Student: The target is a glutaredoxin family protein from Nevskiaceae: MATADFILLGRPECHLCEDFEAELRAHWPADGALQLRVADVDDRGEWRMRYGARIPVLLDADGEVALEGRFDLQRWQAVCARVQNRGG

The starting nanobody, numbered sequentially along its chain, is: QVQLVESGGGLVQPGGSLRLSCAASGFTIGDYLMYWVRQAPGKGPEWLSHMSRRGGRTKYTDSVKGRFTISRDNAKNTLYLQMNSLKPDDTAVYYCVAVGGYYSSEEYWGQGTQVTVSS

Here is the predicted structure of the unmutated complex.
């Protein structure tokens, strides 16, 4: 929950969400420094209202949108680089 | 409980083929996001290919695209990796990985099967 570095919001039966998840996990840093939580956008009213029509949405630790829609490796790598530099 | 058992590895000459199997128990394979991952000596894990849950959509990394094919047999609860045109650089331990239900962050790994490509 509060310990996750990223939260991926989606729904069951959302193919785009599953494709995003699969790519994200395949390119997740192996060093264990970052924690991912996958969650149902409908679990909180605020998530449903803000993100329900936008899923998949990847939120960072500050609750800001890091990536959304279709997975883009270059954008993910840039996100990881920024997080490692800031967390450092 | 959840168990994944890889088999089909071995020694093969360059240009050869192997078919790896991953027998799953404790869950229905079509409900899980399934991967093949390999680890060569002294390298980190390389996530080669995945198959989506129910719909069976597949994707591959560039290094194996066109040579490897992921597939599954839901009746046998088994995942496969057909590997053709094998190269010495494909030498590694190959693992089957299952990611649990849609909202789970848990990963289950098999013990791996060794593939050695050498003349």

Tutor: All structures here are computer models, and the effects on binding are predicted from them rather than measured.

Student: What does K59->F do in the nanobody's CDR2?

Tutor: Predicted affinity is about the same. K59 forms a salt bridge with the target's E23, while phenylalanine only grazes that residue. The bridge therefore seems dispensable, and the parent sequence keeps its lysine.

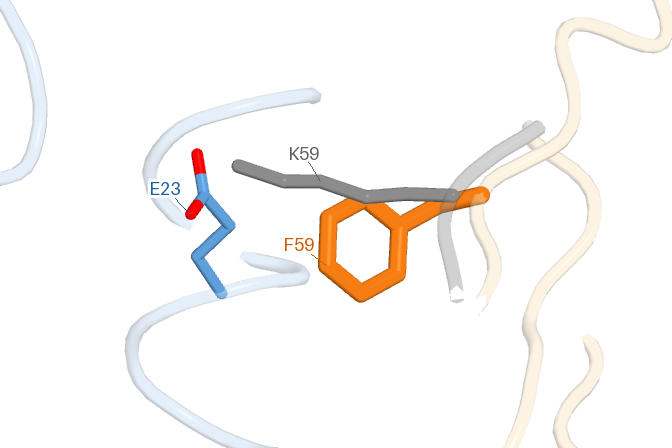
K59->F beside the target's E23, with the old side chain in gray, the new one in orange and target residues in blue. Here and below, any dashes link polar atoms that lie close in one sampled model; the text counts only contacts that most of the models share.

Student: And Y103->F, in CDR3?

Tutor: It is predicted to boost binding, and this design becomes the parent sequence. The tyrosine rests against the target's P12, A39 and D40, hydrogen bonding to D40. Phenylalanine gives up that bond but also reaches the target's G10, R11 and V38, although the binder's Y102 lets go of R11. Broader packing by a nonpolar ring probably outweighs the lost contacts.

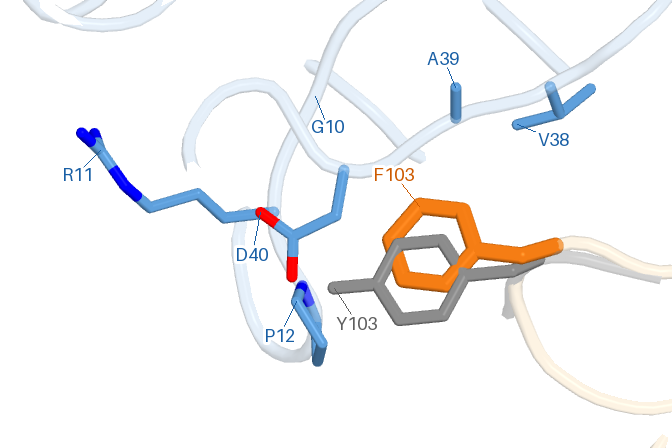
Y103->F with the target's G10, R11, P12, V38, A39 and D40.

Student: How about S52->H, in CDR2?

Tutor: Binding is expected to stay much the same. Serine touches the target's E18; histidine adds contact with H15 and a hydrogen bond to D19, and the binder's Y102 gains a bond to the backbone of the target's E13. However, the binder's R57 loses its hydrogen bonds to H15 and its salt bridge with E18. Gains and losses appear to cancel, so S52 stays.

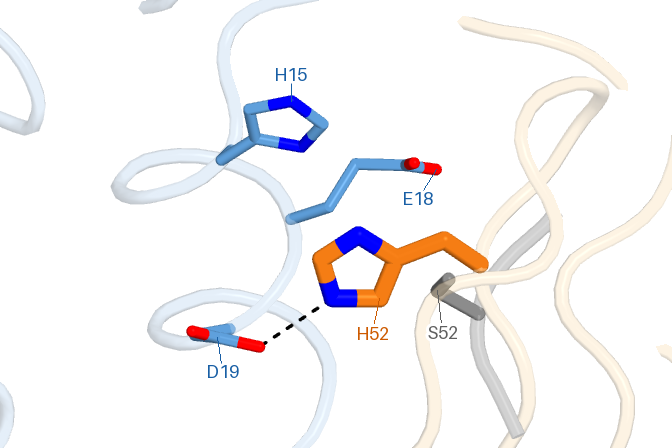
S52->H with the target's H15, E18 and D19.

Student: What comes of Y102->V + E107->L, both in CDR3?

Tutor: Predicted affinity is higher, and both mutations enter the parent sequence. Y102 lies against the target's P12, whereas valine only brushes P12, E21 and V38. E107 has no lasting contact, and leucine just reaches the target's R25. The binder's S105 also gains a hydrogen bond to the backbone of the target's L36. The loop may settle more comfortably, but neither mutation can be credited separately.

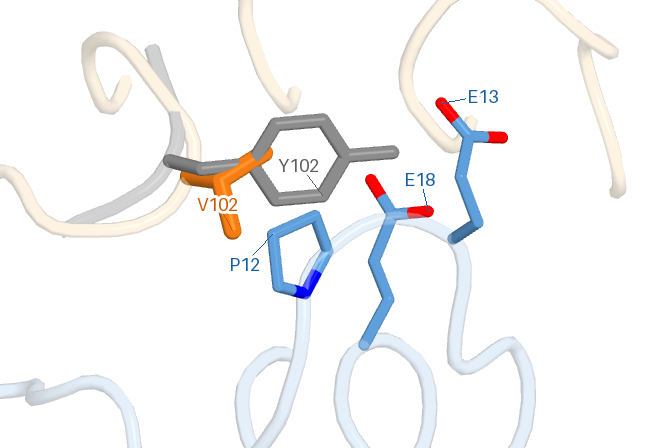
Y102->V with the target's P12, E13 and E18.

Student: Next is K59->E + V99->A + S104->K.

Tutor: That design is expected to be a much weaker binder and is set aside. E59 puts a negative charge near the target's E23, turning attraction into likely repulsion. In CDR3, alanine at 99 still touches the target's R25, but K104 loses serine's backbone hydrogen bond to it and brings a positive charge nearby. The binder's Y35 and L107 gain contact with R25, and S105 switches its bond from the target's L36 to V38. Either charge change could be responsible.

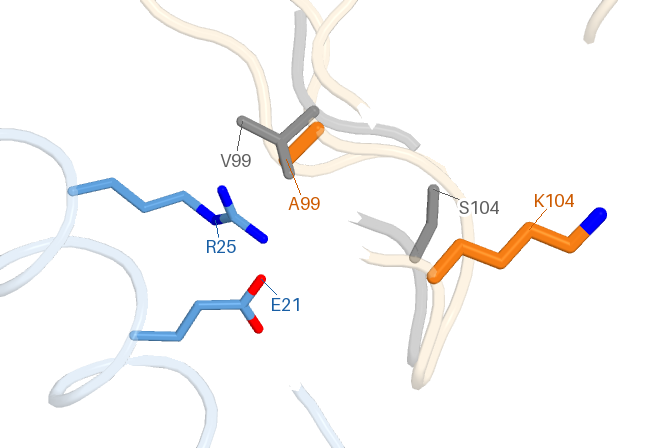
V99->A and S104->K with the target's E21 and R25.

Student: What about F103->W?

Tutor: It is predicted to diminish binding, so phenylalanine stays. Tryptophan touches the same target residues, R11, P12, V38, A39 and D40, plus G10. The contacts don't explain the drop, though the larger ring may fit this spot less well.

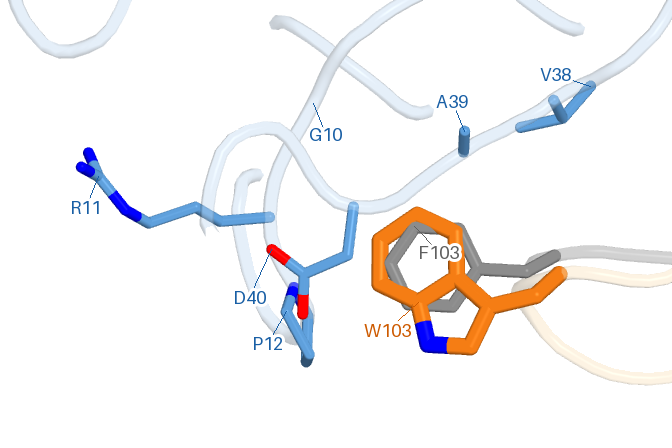
F103->W with the target's G10, R11, P12, V38, A39 and D40.

Student: And S104->Y on its own?

Tutor: This mutation is expected to hurt and is not kept. The backbone of S104 hydrogen bonds to the target's R25; with tyrosine, only a glancing contact remains. As lysine loses the same bond, a larger side chain may displace this stretch of backbone.

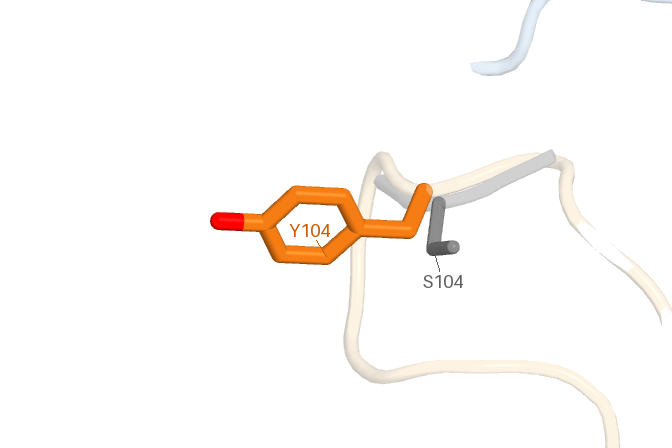
S104->Y, with no target residue near enough to be drawn.

Student: How does R54->N + R57->T + F103->H fare?

Tutor: Predicted affinity is far lower, and the parent sequence stands. In the parent, CDR2's R54 only skims the target's E13, but R57 hydrogen bonds to H15 and forms salt bridges with E18 and D19. The design removes both positive charges and makes the ring at 103 smaller and more polar. Its binding position cannot be modelled reliably, so the new contacts are unknown.

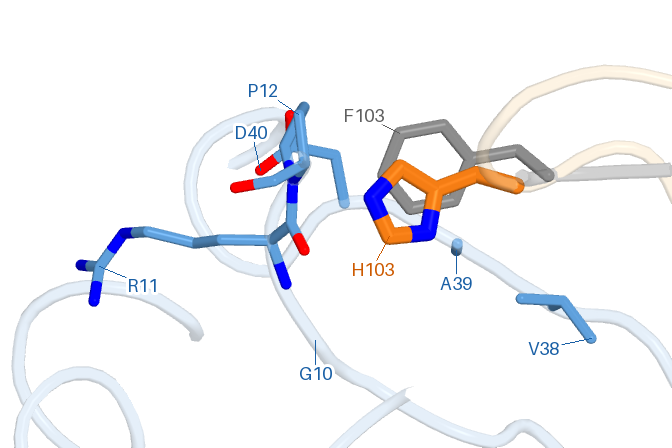
F103->H with the target's G10, R11, P12, V38, A39 and D40.

Student: What happens with S105->L?

Tutor: It is predicted to diminish binding sharply, so serine stays. S105 hydrogen bonds to the backbone of the target's L36, in a strand. Leucine leans against the target's R37 instead and has no hydroxyl to offer. A small polar side chain seems better suited to this exposed backbone.

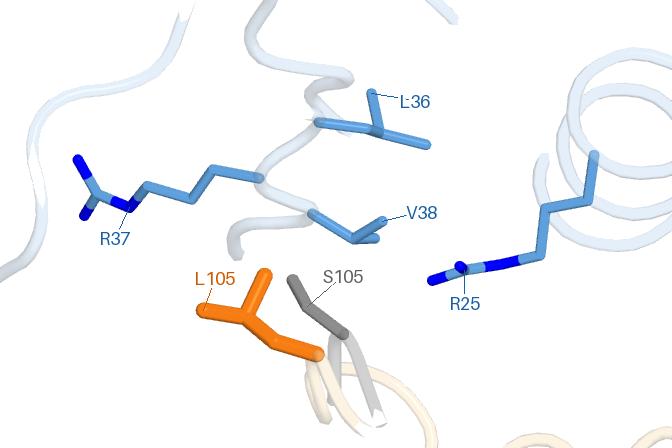
S105->L with the target's R25, L36, R37 and V38.

Student: Back in CDR2, what does R53->Y do?

Tutor: Expect a far weaker binder, which is not carried forward. R53 forms salt bridges with E18 and E21 on the target's helix, and also lies along E18 and bonds to it through its own backbone. Tyrosine cannot supply that positive charge, which plausibly explains why no dependable binding arrangement emerges.

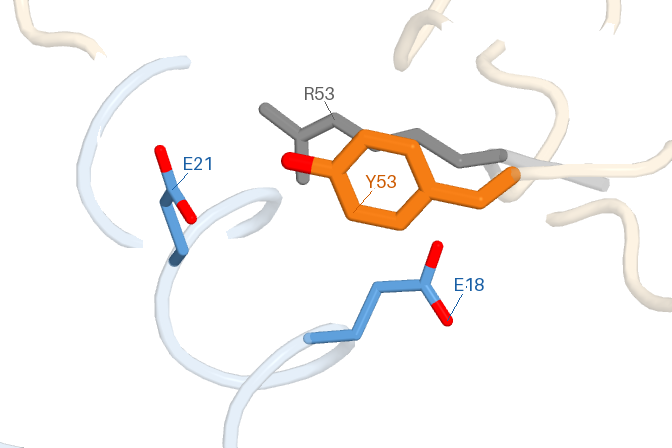
R53->Y with the target's E18 and E21.

Student: And Y35->E + R53->Y + S105->H?

Tutor: Again predicted affinity is far lower, and the placement is too uncertain to read contacts from. Y35, in CDR1, normally touches the target's A22 and hydrogen bonds to its backbone. Glutamate there brings negative charge toward an acidic helix, and histidine replaces the serine that bonds to the target's L36. Since R53->Y alone is predicted to hurt greatly, the other mutations can't be judged. None is kept.

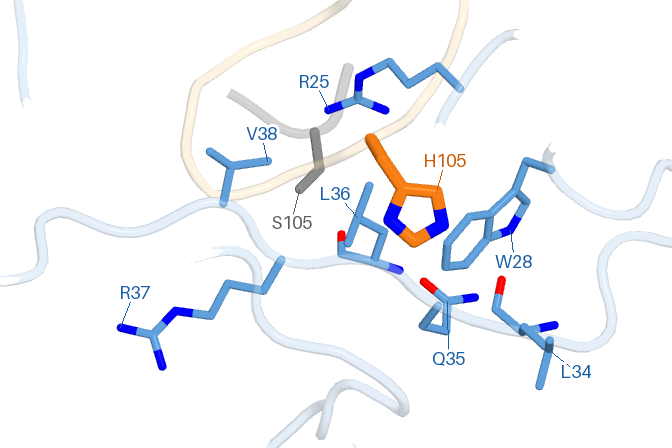
S105->H with the target's R25, W28, L34, Q35, L36, R37 and V38, the variant overlaid on the parent's pose.

Student: What about S52->N?

Tutor: It leaves predicted affinity essentially unchanged, so serine remains. Asparagine keeps the contact with the target's E18 and adds a hydrogen bond to D19, while the binder's V102 settles against the target's P12. But the binder's R57 loses its salt bridge with E18, a trade resembling the one histidine makes.

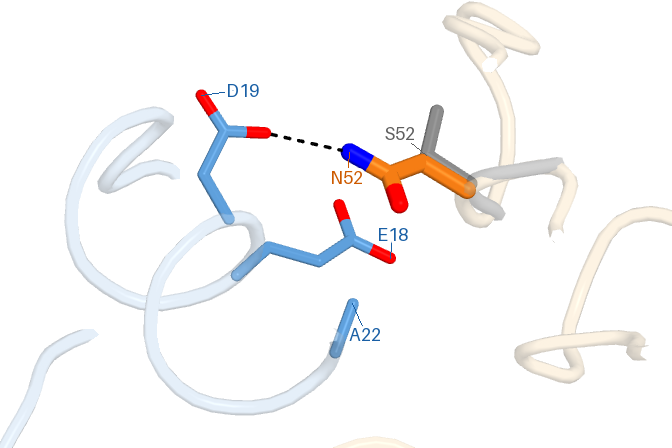
S52->N with the target's E18, D19 and A22.

Student: How does R53->E compare with the parent sequence?

Tutor: It is expected to hurt greatly and is dropped. No reliable complex is predicted. Glutamate would put a negative charge where arginine pairs with the target's E18 and E21. Together with the tyrosine result, this suggests the site wants a positive side chain.

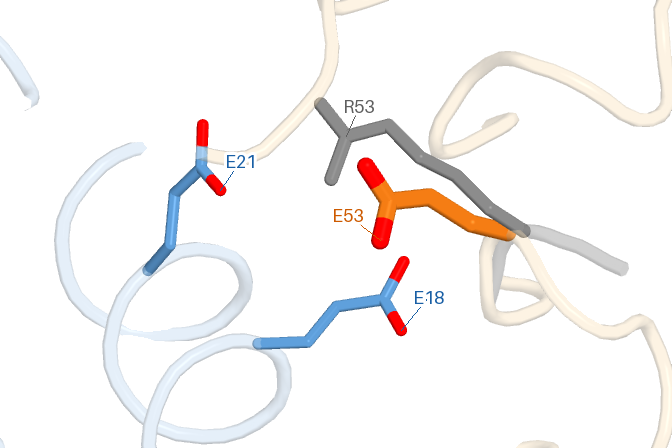
R53->E with the target's E18 and E21, the variant overlaid on the parent's pose.

Student: Then S52->D + S104->V?

Tutor: Predicted binding is much weaker, so neither is adopted. Aspartate still touches the target's E18, but its charge sits close to both E18 and D19. The binder's R57 loses its hydrogen bonds to the target's H15 and its bridge with E18, and V104 loses the backbone bond to the target's R25. Similarly shaped, uncharged asparagine is tolerated at 52, so repulsion is a reasonable suspect, though valine may contribute.

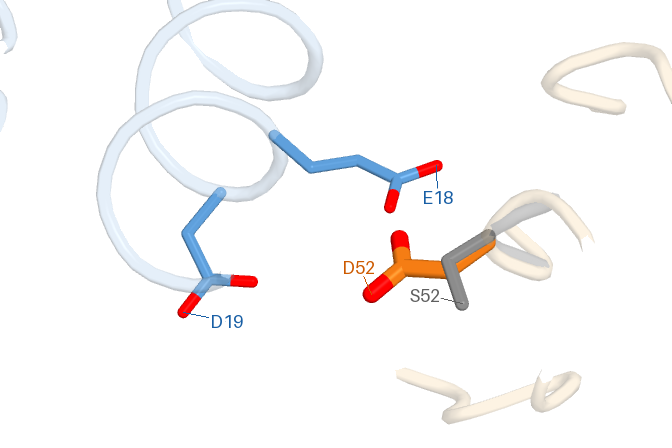
S52->D with the target's E18 and D19.

Student: What does L33->I + R57->Q give?

Tutor: A far lower predicted affinity, leaving the parent sequence in place. In CDR1, isoleucine preserves leucine's contacts with the target's E21 and A22 and adds E18. Glutamine at 57, however, loses arginine's bonds to the target's H15 and its bridges with E18 and D19, retaining only faint contact with D19. That looks the likelier cause, although the mutations aren't separated.

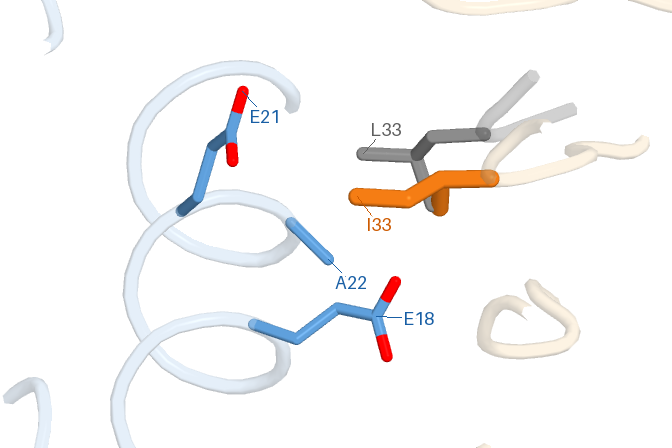
L33->I with the target's E18, E21 and A22.

Student: And V102->I?

Tutor: No real change in binding is predicted. Valine lightly touches the target's P12, E21 and V38, while the longer isoleucine sits more firmly against P12. That seems to add little, and valine stays.

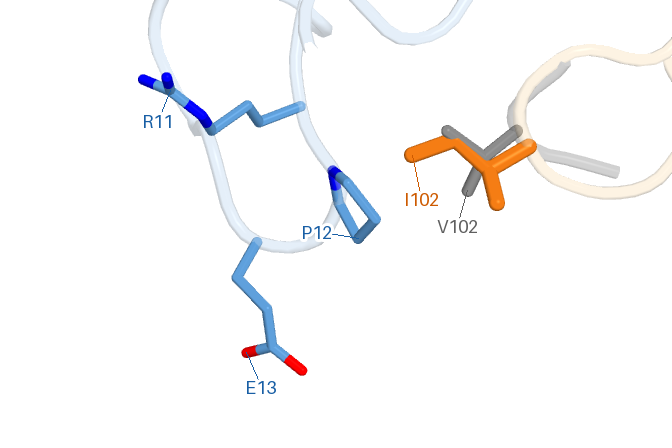
V102->I with the target's R11, P12 and E13.

Student: Is V102->L any different?

Tutor: Predicted affinity is level with the parent's here too, so valine is retained. Leucine also rests on the target's P12. In this arrangement, the position appears indifferent among these three aliphatic side chains.

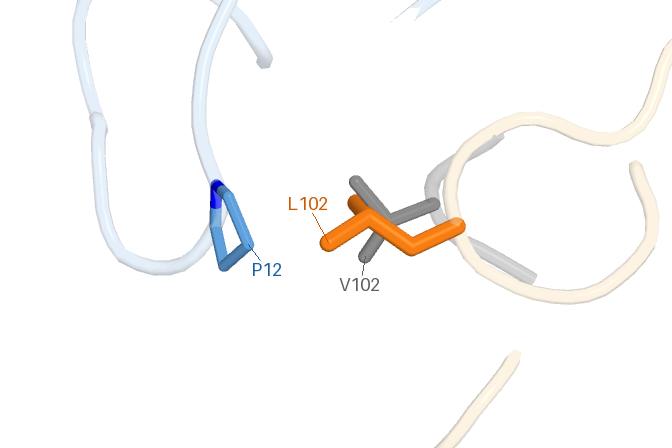
V102->L with the target's P12.

Student: How about S52->T + R57->H + L107->A?

Tutor: The combination is predicted to diminish binding greatly and is discarded. Threonine touches the target's E18 as serine does. H57 still contacts and hydrogen bonds to the target's H15, but the bond to its backbone and the bridges with E18 and D19 are gone. A107 no longer reaches the target's R25. The binder's K59 also loses packing against the target's E23, and S105 its bond to L36. Losing arginine's charge may matter, but the damage is spread out.

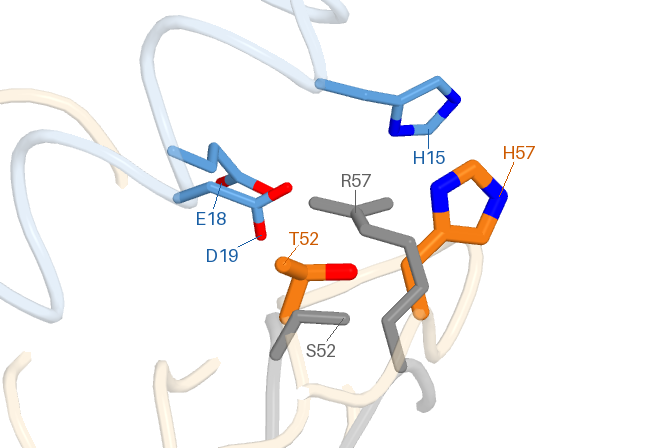
R57->H and S52->T with the target's H15, E18 and D19.

Student: What happens with S52->H + G100->L + F103->W?

Tutor: This is expected to be a much stronger binder, and it becomes the parent sequence. The nanobody shifts on the target. W103 leaves phenylalanine's patch around the target's P12 and lies against A2, T3, A4, L36 and R37. The backbones of the binder's W103 and G101 hydrogen bond to the target's R25, and V102 pairs backbone to backbone with the target's V38.

In CDR2, H52 adds the target's H15 to serine's contact with E18, and both it and the binder's H50 bond to the target's D19. The binder's R57 gives up its salt bridges and its bond to the H15 backbone.

Alone, S52->H is predicted to be neutral and F103->W to hurt, so the gain appears to depend on context. Neither glycine nor leucine at 100 makes steady contact with the target. Replacing flexible glycine may reshape CDR3, but no design isolates that mutation.

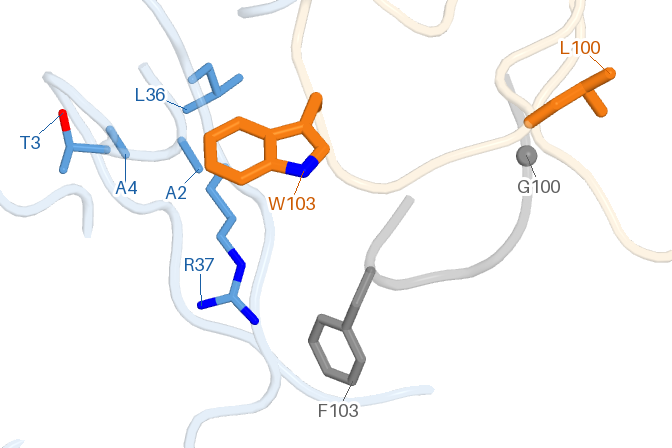
F103->W and G100->L with the target's A2, T3, A4, L36 and R37, the previous binder overlaid on the new pose.

Student: Which design comes out best overall?

Tutor: That last one. It differs from the start by S52->H + G100->L + Y102->V + Y103->W + E107->L, has far higher predicted affinity, and its interface is modelled with confidence. Its sequence is: QVQLVESGGGLVQPGGSLRLSCAASGFTIGDYLMYWVRQAPGKGPEWLSHMHRRGGRTKYTDSVKGRFTISRDNAKNTLYLQMNSLKPDDTAVYYCVAVLGVWSSELYWGQGTQVTVSS

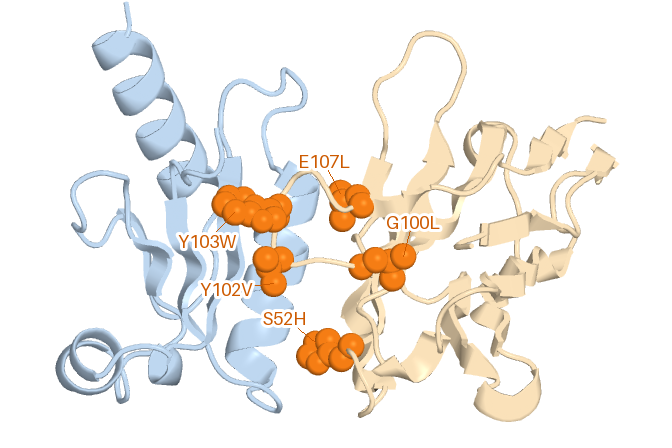
The whole final complex, with the target in pale blue, the binder in pale orange and side chains that differ from the start as orange spheres.

Student: So what does this target want from a binder?

Tutor: The predictions favor positive charges and hydrogen bond donors facing its acidic helix. The clearest case is the binder's R53, paired with the target's E18 and E21. Histidines at 50 and 52 bond to the target's D19, and R54 pairs with its E13. Arginine also seems preferable at 57, against the target's H15, though it is only replaced alongside other mutations. The binder's L33, Y35 and W47 provide nonpolar and aromatic cover for the target's A22 and A26.

In CDR3, the predictions favor backbone bonds to the target's R25, L36 and V38, with an aliphatic residue at 102 and serines at 104 and 105. Position 103 wants a largely nonpolar aromatic ring: phenylalanine in the original arrangement, or tryptophan when accompanied by H52 and L100.

They argue against removing the charge of R53, placing acidic residues at 52, 53 or 59, and putting bulky side chains at 104 or 105.